# Tuning an antibody against a RusA family endodeoxyribonuclease

Our starting design was an antibody Fv set against a RusA family crossover junction endodeoxyribonuclease from Peptostreptococcaceae, where it spanned a strand, a helix and the loop following that helix.

Target: MRKVKFKIATPVVAKQRPRLGKNGHIYTPTETKVFEQICKLSYKDYYFDKEYIAVKIKFLFEVPKSYSNKKREEALKGNIRPTKADIDNYIKSVLDGLNGVAWSDDRYITAIMAEKVFAEKSEVIVEIENIA

Starting design: VH: DVQLQESGPSLVKPSQTLSLTCSVTGDSISFDPWSWIRKFPGNRLEYMGYVGYSGITGYNPSLKSRISITRDTSKNQYYLDLNSVTTEDTATYYCANDVSGYWGQGTLVTVSA VL: DIVLTQSPATLSVTPGNSVSLSCRASQSIDYGLHWYQQKSHESPRLLIKYATIRESGIPSRFSGSGSGTDFTLSINSVETEDFGMYFCQQVDNPPYTFGGGTKLEIK

Modelled complex:
């Protein structure tokens, strides 16, 4: 049994569809590629090679500065949640960034849990655990 | 704010072990990898290695037989041991976080008889 | 090991002019490049992370570009406080090696 918990200390970037370039080539936006590189640098631990794994992801979003003190307190308690982008796009971005980095292939992820919440600063918390 | 501070001896004799401590404040060392980097006279920088979240390490192959990086999460500190030093190990030693790009102020270690 | 070649080794410039510093990697590192400034008797200061992202608190006259093997640090309208050493570091595959540096000095 092995469990790893780490952070990706940057705001998450939602996975964007590949775009058609000026010369007809398909390309991935620079923002997405940079986020994946950050994931690669952030993960310096056990490599889950062909192991069944469960992945837990917590997307932390800094509370907007425009919130009143009362609204900020409610956000930090979890009573107000981020709604800007669909959570599945955030999940895809993290999984793509860690594929071949933390684990051999996404196909071995047999359980996943994710949430998006407000926090003091924007970052991503990831837990990986093999399933015996 | 995250701060890193190196500490240890400024003078080490050849063949001895150089031992340094990095004290980290403003963040827990448990969730990031933490590294040691040195700068030789003449402005050449060398990445020495890192310690990861569960204590897994990655070392520069040029140092692999001589280097050990360890940590103590209860003290929020991590450590460098470099064995069998020679005068060629004279350098300013920095602790750093590769992801954030935060560096300590550095400590000059001179290896001399 | 990934080798980073910085050029030129020394760059003399009159304050107010713009300059570009080059870092070339021996193999593709995608966006895995940091740029640092180091002045005498100081620790390195992160300027640009992941090739293109300016670090918080860094003046907008600093910018980074490139990906893969060819990277550029640009300084528009150099100020007297900008003189010093500039290093690139690859952060794609350990060991996370450094370039040899470019010294930016007053002309």
């Amino acid at each position: 049994m092995r469990k790893v918990k780490f952070k990706i200390a940057t705001p998450v970037v939602a996975k964007q569809r590949p775009r058609l370039g000026k010369n007809g080539h398909i390309y991935t936006p620079t923002e997405t590629k940079v986020f994946e590189q950050i994931c690669k640098l952030s993960y310096k631990d056990y490599y889950f090679d062909k192991e069944y794994i469960a992945v837990k992801i917590k997307f932390l979003f800094e509370v907007p500065k425009s919130y009143s003190n009362k609204k900020r307190e409610e956000a930090l308690k979890g009573n107000i949640r981020p709604t800007k982008a669909d959570i599945d796009n955030y999940i895809k971005s993290v999984l793509d960034g860690l594929n071949g980095v933390a684990w051999s292939d996404d196909r071995y992820i047999t359980a996943i849990m994710a949430e998006k919440v407000f926090a003091e600063k924007s970052e991503v918390i990831v837990e990986i655990e093999n399933i015996a | 704010d995250v701060q890193l501070q190196e500490s240890g001896p400024s003078l080490v004799k050849p063949s001895q072990t150089l031992s340094l401590t990095c004290s980290v404040t403003g963040d827990s060392i448990s969730f990031d990898p933490w590294s040691w980097i040195r700068k030789f006279p003449g402005n050449r920088l060398e990445y020495m290695g890192y310690v990861g979240y569960s204590g897994i390490t990655g070392y520069n192959p040029s140092l692999k037989s001589r280097i050990s990086i360890t940590r103590d999460t209860s003290k929020n500190q991590y450590y460098l041991d470099l064995n069998s030093v020679t005068t060629e190990d004279t350098a300013t030693y920095y602790c750093a976080n590769d992801v954030s790009g935060y560096w300590g102020q550095g400590t000059l270690v001179t290896v001399s008889a | 090991d990934i080798v980073l070649t910085q050029s030129p080794a020394t760059l003399s410039v009159t304050p107010g002019n713009s300059v570009s510093l080059s870092c070339r990697a021996s193999q593709s590192i995608d966006y895995g490049l940091h740029w640092y400034q180091q002045k005498s008797h100081e620790s390195p200061r992160l300027l640009i992370k992941y090739a293109t992202i300016r670090e918080s608190g860094i003046p907008s006259r600093f910018s980074g570009s490139g990906s893969g093997t060819d990277f550029t640090l640009s300084i528009n309208s150099v100020e007297t406080e900008d003189f010093g050493m500039y290093f690139c570091q690859q952060v794609d595959n350990p060991p996370y090696t450094f370039g040899g540096g470019t010294k930016l000095e007053i002309k």

Residues are numbered sequentially along each chain, without an antibody numbering scheme. Every structure and every effect on binding described here came from computation, with no experimental measurement.

Heavy-chain CDR-H1 lay along the target strand from Lys5 to Lys7, while CDR-H2 met the loop at Lys44 and Asp45. The light chain covered the target helix from Lys33 to Leu41.

## Heavy-chain F31N

We began with heavy-chain F31N, and the modelled interface improved. In CDR-H1, Phe31 had rested against target Lys5, Phe6 and Lys7, with a backbone hydrogen bond to Lys7. Asn31 only grazed Lys7, and the salt bridge from heavy-chain Asp27 to that lysine disappeared. A small polar residue may suit this lysine-rich strand, but the contacts did not explain the gain. This variant became the current lead.

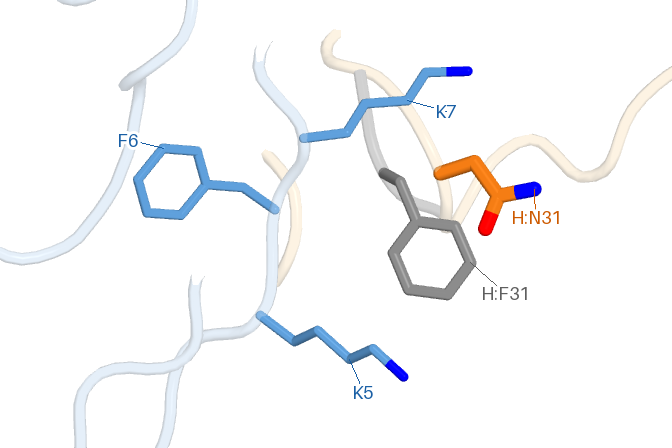
Heavy-chain F31N beside target Lys5, Phe6 and Lys7, with the old side chain gray, the new one orange and target residues blue. Here and below, any dashes link polar atoms that lie close in one sampled model; the discussion ignores those that don't recur across predictions.

## Heavy-chain Y53S and I56L

With heavy-chain Y53S and I56L, both in CDR-H2, the modelled interface improved again. Tyr53 had touched target Phe6 and hydrogen-bonded to the Ser42 backbone and, through its own backbone, to Asp45. Ser53 offered Asp45 a compact hydroxyl partner, while Leu56 packed against that aspartate as isoleucine had. Heavy-chain Asp27 and Asn31 also restored the bonds to target Lys7. Neither mutation was tested alone, and both were carried forward.

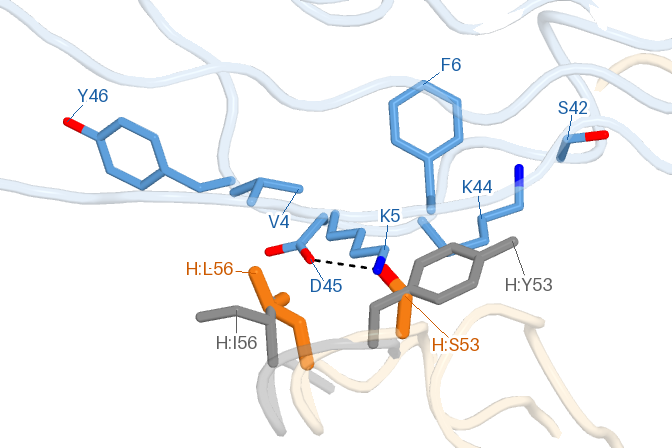
Heavy-chain Y53S and I56L among target residues including Phe6, Ser42 and Asp45.

## Light-chain D92A

Light-chain D92A left the modelled interface essentially unchanged. Asp92, in CDR-L3, had formed a salt bridge with target Lys40 and a hydrogen bond with Gln37; alanine merely brushed Leu41. The pose shifted, and heavy-chain Asp32 found the target backbone at Lys5 and Lys7, perhaps compensating. The current lead kept its aspartate.

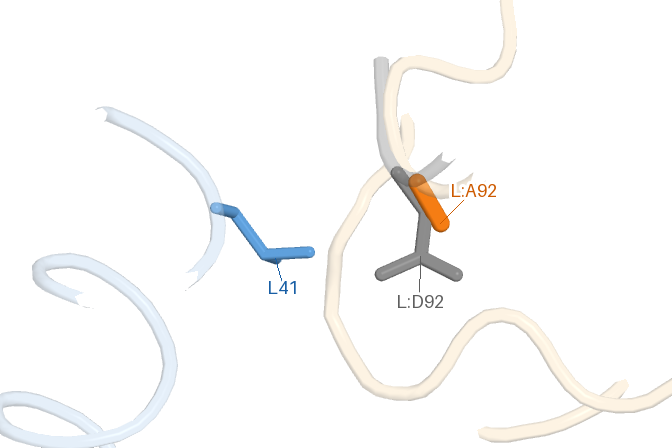
Light-chain D92A near target Leu41, with the old binder laid onto the new pose.

## Heavy-chain N31T, light-chain G32D and Y96H

Combining heavy-chain N31T with light-chain G32D and Y96H made the modelled interface deteriorate sharply. Thr31 touched target Lys5 and Phe6 but lacked asparagine's backbone bond to Lys7. In CDR-L1, Asp32 hydrogen-bonded to target Gln37 and sat against Leu41, where glycine had made almost no contact. In CDR-L3, His96 gave up tyrosine's packing on Leu41 and hydrogen bond to Lys44. A carboxylate against a leucine could have been costly, but we could not isolate the cause.

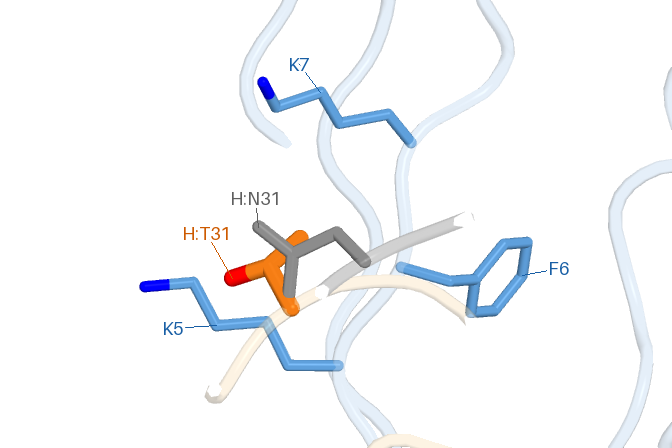
Heavy-chain N31T alongside target Lys5, Phe6 and Lys7.

## Heavy-chain N31Y and S53Y, light-chain D92L

The modelled interface deteriorated with heavy-chain N31Y and S53Y plus light-chain D92L. In a shifted pose, Tyr31 reached target Lys5, Lys7 and Ile125 without the backbone bond to Lys7, and Tyr53 spread across Lys3 to Lys5, holding Asp45 through its backbone. Leu92 exchanged aspartate's polar bonds for packing on Leu41. The added bulk apparently did not repay the lost polar contacts.

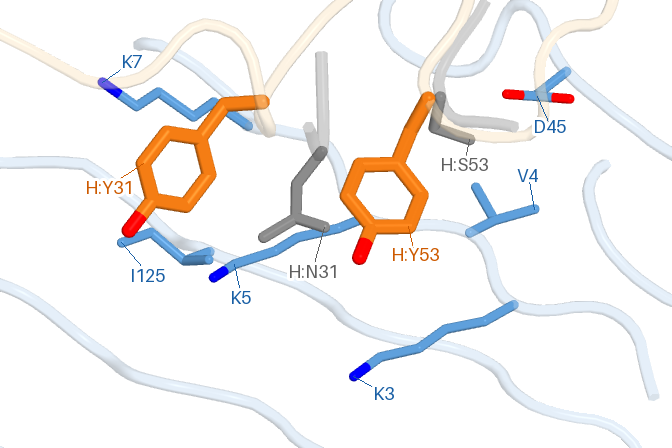
Heavy-chain S53Y and N31Y near target Lys3 to Lys5, Lys7, Asp45 and Ile125, with the old binder laid onto the new pose.

## Heavy-chain N31W and S54Y, light-chain G32Y

Next came heavy-chain N31W and S54Y with light-chain G32Y, and the modelled interface deteriorated severely. Trp31 covered target Lys5 to Lys7 and kept the backbone bond. Tyr54 bonded to the Lys5 backbone but surrendered serine's hydrogen bonds with Asp45. Light-chain Tyr32 reached target Gln37 and the Lys33 backbone. Large rings found new contacts, yet plausibly displaced more useful ones.

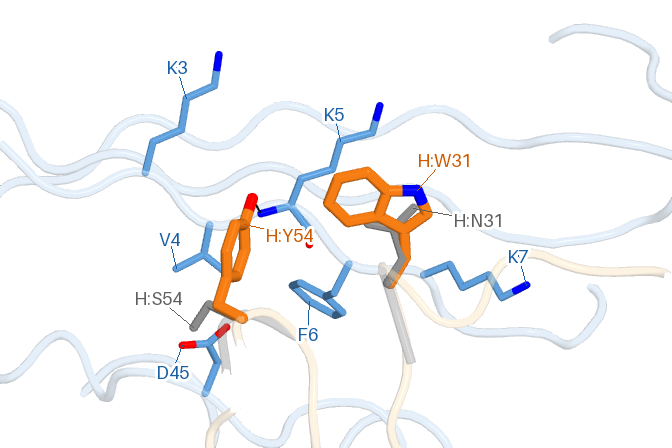
Heavy-chain N31W and S54Y facing target Lys3 to Lys7 and Asp45.

## Heavy-chain S54K, light-chain Y31D and D92P

Under heavy-chain S54K and light-chain Y31D and D92P, the modelled interface deteriorated drastically. No reliable pose emerged, so new contacts could not be read. The replaced residues had held separate places on the target: Ser54 at Asp45, Tyr31 around Thr30 to Gln37, and Asp92 at Gln37 and Lys40. Disturbing them together may have been too much.

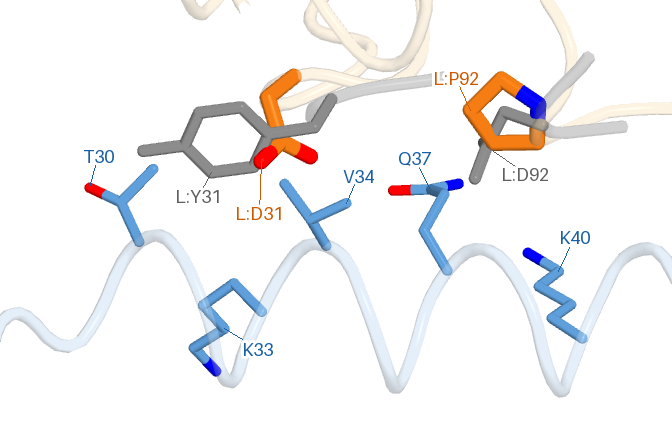
Light-chain Y31D and D92P laid onto the earlier pose, near target Thr30, Lys33, Val34, Gln37 and Lys40.

## Heavy-chain S54L, light-chain D92T and Y96H

Heavy-chain S54L with light-chain D92T and Y96H brought a steep deterioration of the modelled interface. The pose moved, and Leu54 lay against target Arg2, Val4, Asp45 and Tyr46 without serine's hydrogen bonds. Thr92 touched Leu41 instead of bonding to Gln37 and Lys40, and His96 touched Lys44 without bonding to it. Each site traded polar bonds for simple packing, probably a poor exchange on this charged surface.

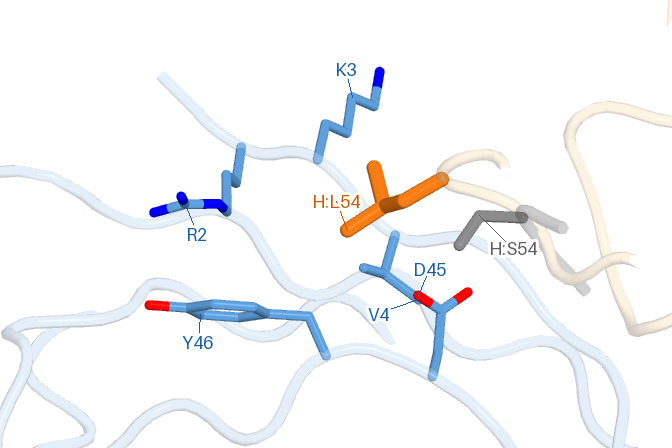
Heavy-chain S54L amid target Arg2, Lys3, Val4, Asp45 and Tyr46.

## Heavy-chain N31T

On its own, heavy-chain N31T made no appreciable difference to the modelled interface. Threonine reproduced asparagine's packing on target Phe6 and Lys7 and its backbone bond to Lys7. The earlier decline involving N31T therefore probably depended on the accompanying light-chain mutations. Asn31 stayed.

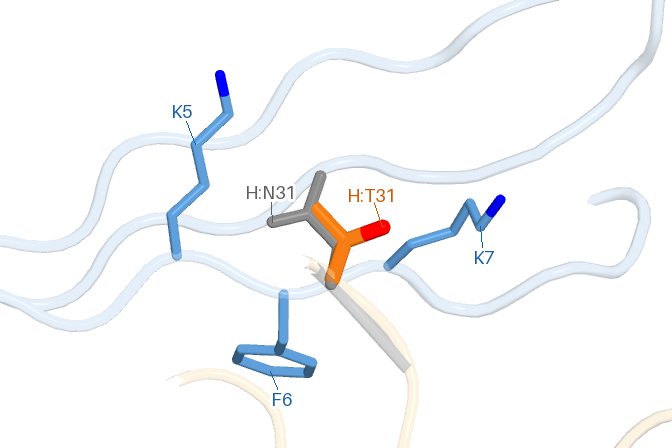
Heavy-chain N31T next to target Lys5, Phe6 and Lys7.

## Light-chain Y96N

The modelled interface held steady with light-chain Y96N. Asparagine scarcely reached target Lys44, losing tyrosine's hydrogen bond there and its packing on Leu41. As with D92A, the pose shifted and heavy-chain Asp32 engaged the target strand's backbone. The ring seemed dispensable, although the current lead retained it.

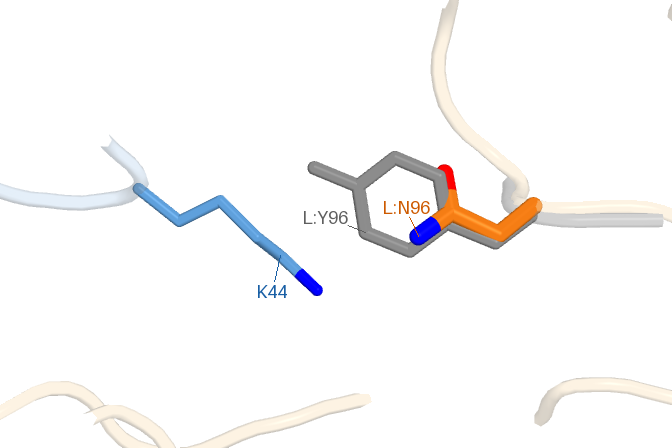
Light-chain Y96N near target Lys44, with the old binder laid onto the new pose.

## Heavy-chain L56S, light-chain D30Y and Y31I

When heavy-chain L56S joined light-chain D30Y and Y31I, the modelled interface improved. Ser56 kept leucine's contact with target Asp45 and added Tyr46. In CDR-L1, Asp30 had hardly met Gln37, whereas Tyr30 packed against Lys33 and Gln37, whose long side chains can support a ring. Ile31 touched only Gln37, giving up tyrosine's wider reach and hydrogen bonds.

The pose shifted, with heavy-chain Asp32 bonding to the target backbone at Lys5 and Lys7. Those bonds had also appeared in neutral variants, so they were unlikely to be the whole explanation. All three mutations entered the current lead, sharing the credit.

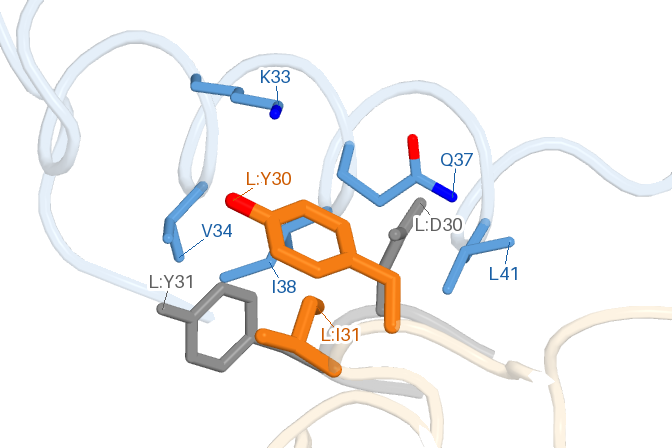
Light-chain Y31I and D30Y by target Lys33, Val34, Gln37, Ile38 and Leu41, with the old binder laid onto the new pose.

## Light-chain Y50R, S56R and D92R

Light-chain Y50R, S56R and D92R caused the modelled interface to deteriorate greatly. In CDR-L2, Arg50 preserved tyrosine's contacts with target Ile38 and Leu41 and bonded to the Ala9 backbone. Arg56 pressed against Lys121, which serine had only skimmed. Arg92 lost the bond to Gln37 and approached Lys40. Repulsion from these target lysines was a likely contributor.

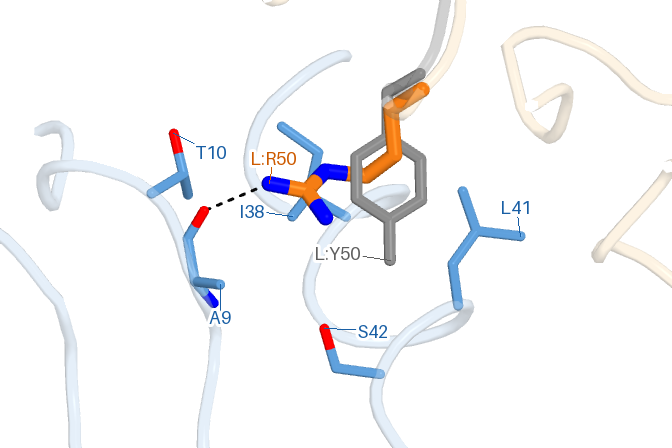
Light-chain Y50R near target Ala9, Thr10, Ile38, Leu41 and Ser42.

## Heavy-chain Y50F, light-chain I31L and Y50V

We saw the modelled interface deteriorate markedly with heavy-chain Y50F and light-chain I31L and Y50V. Phe50 still packed against target Lys44, and Leu31 added Val34 to its Gln37 contact. Val50 kept Ile38 and gained Val34 and Gln37, but no longer reached Leu41. Heavy-chain Asp32 also lost its backbone bond to target Lys5. These modest changes did not readily account for so large a decline.

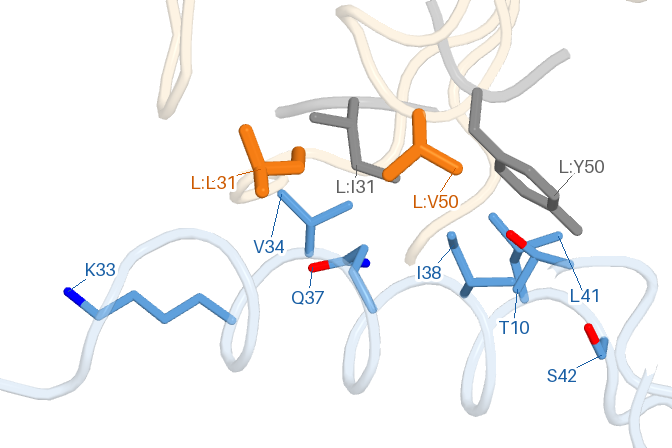
Light-chain Y50V and I31L with target residues including Val34, Gln37, Ile38 and Leu41.

## Heavy-chain D32I, S54R and D98N

With heavy-chain D32I, S54R and D98N, the modelled interface deteriorated heavily, and no trustworthy pose was obtained. Asp32 had bonded to the target strand, Ser54 to Asp45, and Asp98, in CDR-H3, had formed a salt bridge with Lys44. Removing acids while adding arginine plausibly clashed with this basic surface.

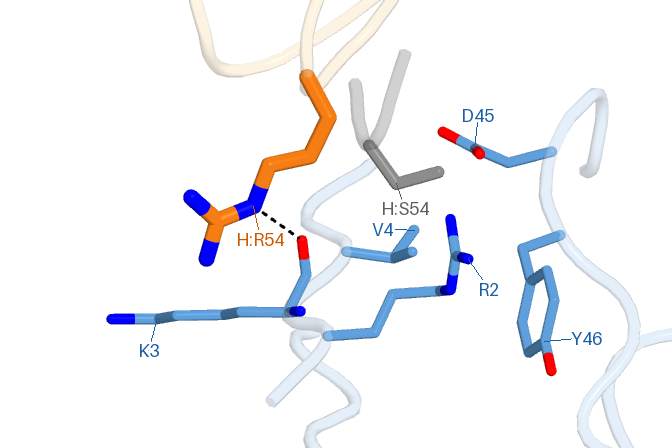
Heavy-chain S54R with target Arg2, Lys3, Val4, Asp45 and Tyr46.

## What the predictions favored

The best design carried heavy-chain F31N, Y53S and I56S with light-chain D30Y and Y31I. Its interface was confidently predicted and far better than the starting one.

Final design: VH: DVQLQESGPSLVKPSQTLSLTCSVTGDSISNDPWSWIRKFPGNRLEYMGYVGSSGSTGYNPSLKSRISITRDTSKNQYYLDLNSVTTEDTATYYCANDVSGYWGQGTLVTVSA VL: DIVLTQSPATLSVTPGNSVSLSCRASQSIYIGLHWYQQKSHESPRLLIKYATIRESGIPSRFSGSGSGTDFTLSINSVETEDFGMYFCQQVDNPPYTFGGGTKLEIK

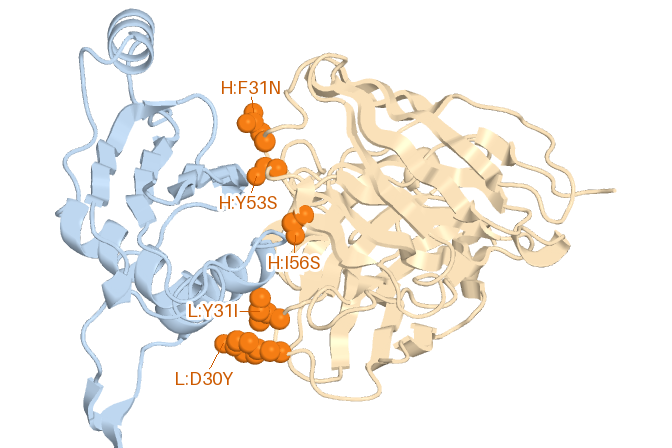
The final complex, with the target pale blue, the binder pale orange and side chains differing from the start as orange spheres.

Along the target strand, the predictions favored a small polar residue at heavy-chain position 31, either asparagine or threonine, beside Asp32 bonding to the backbone of Lys5 and Lys7. At the target loop, they favored heavy-chain serines at 53, 54 and 56 around Asp45, with Asp98 pairing with Lys44. On the helix, they favored light-chain Tyr30 and Ile31 around Lys33 and Gln37, and Tyr50 over Ile38 and Leu41. Light-chain positions 92 and 96 each tolerated a smaller residue.

The predictions disfavored variants that added positive charge near the target's lysines or replaced heavy-chain Ser54, light-chain Gly32 or light-chain Tyr50, although these warnings all came from combined mutations. Overall, they favored compact polar side chains at the strand and loop, with aromatic and aliphatic packing on the helix.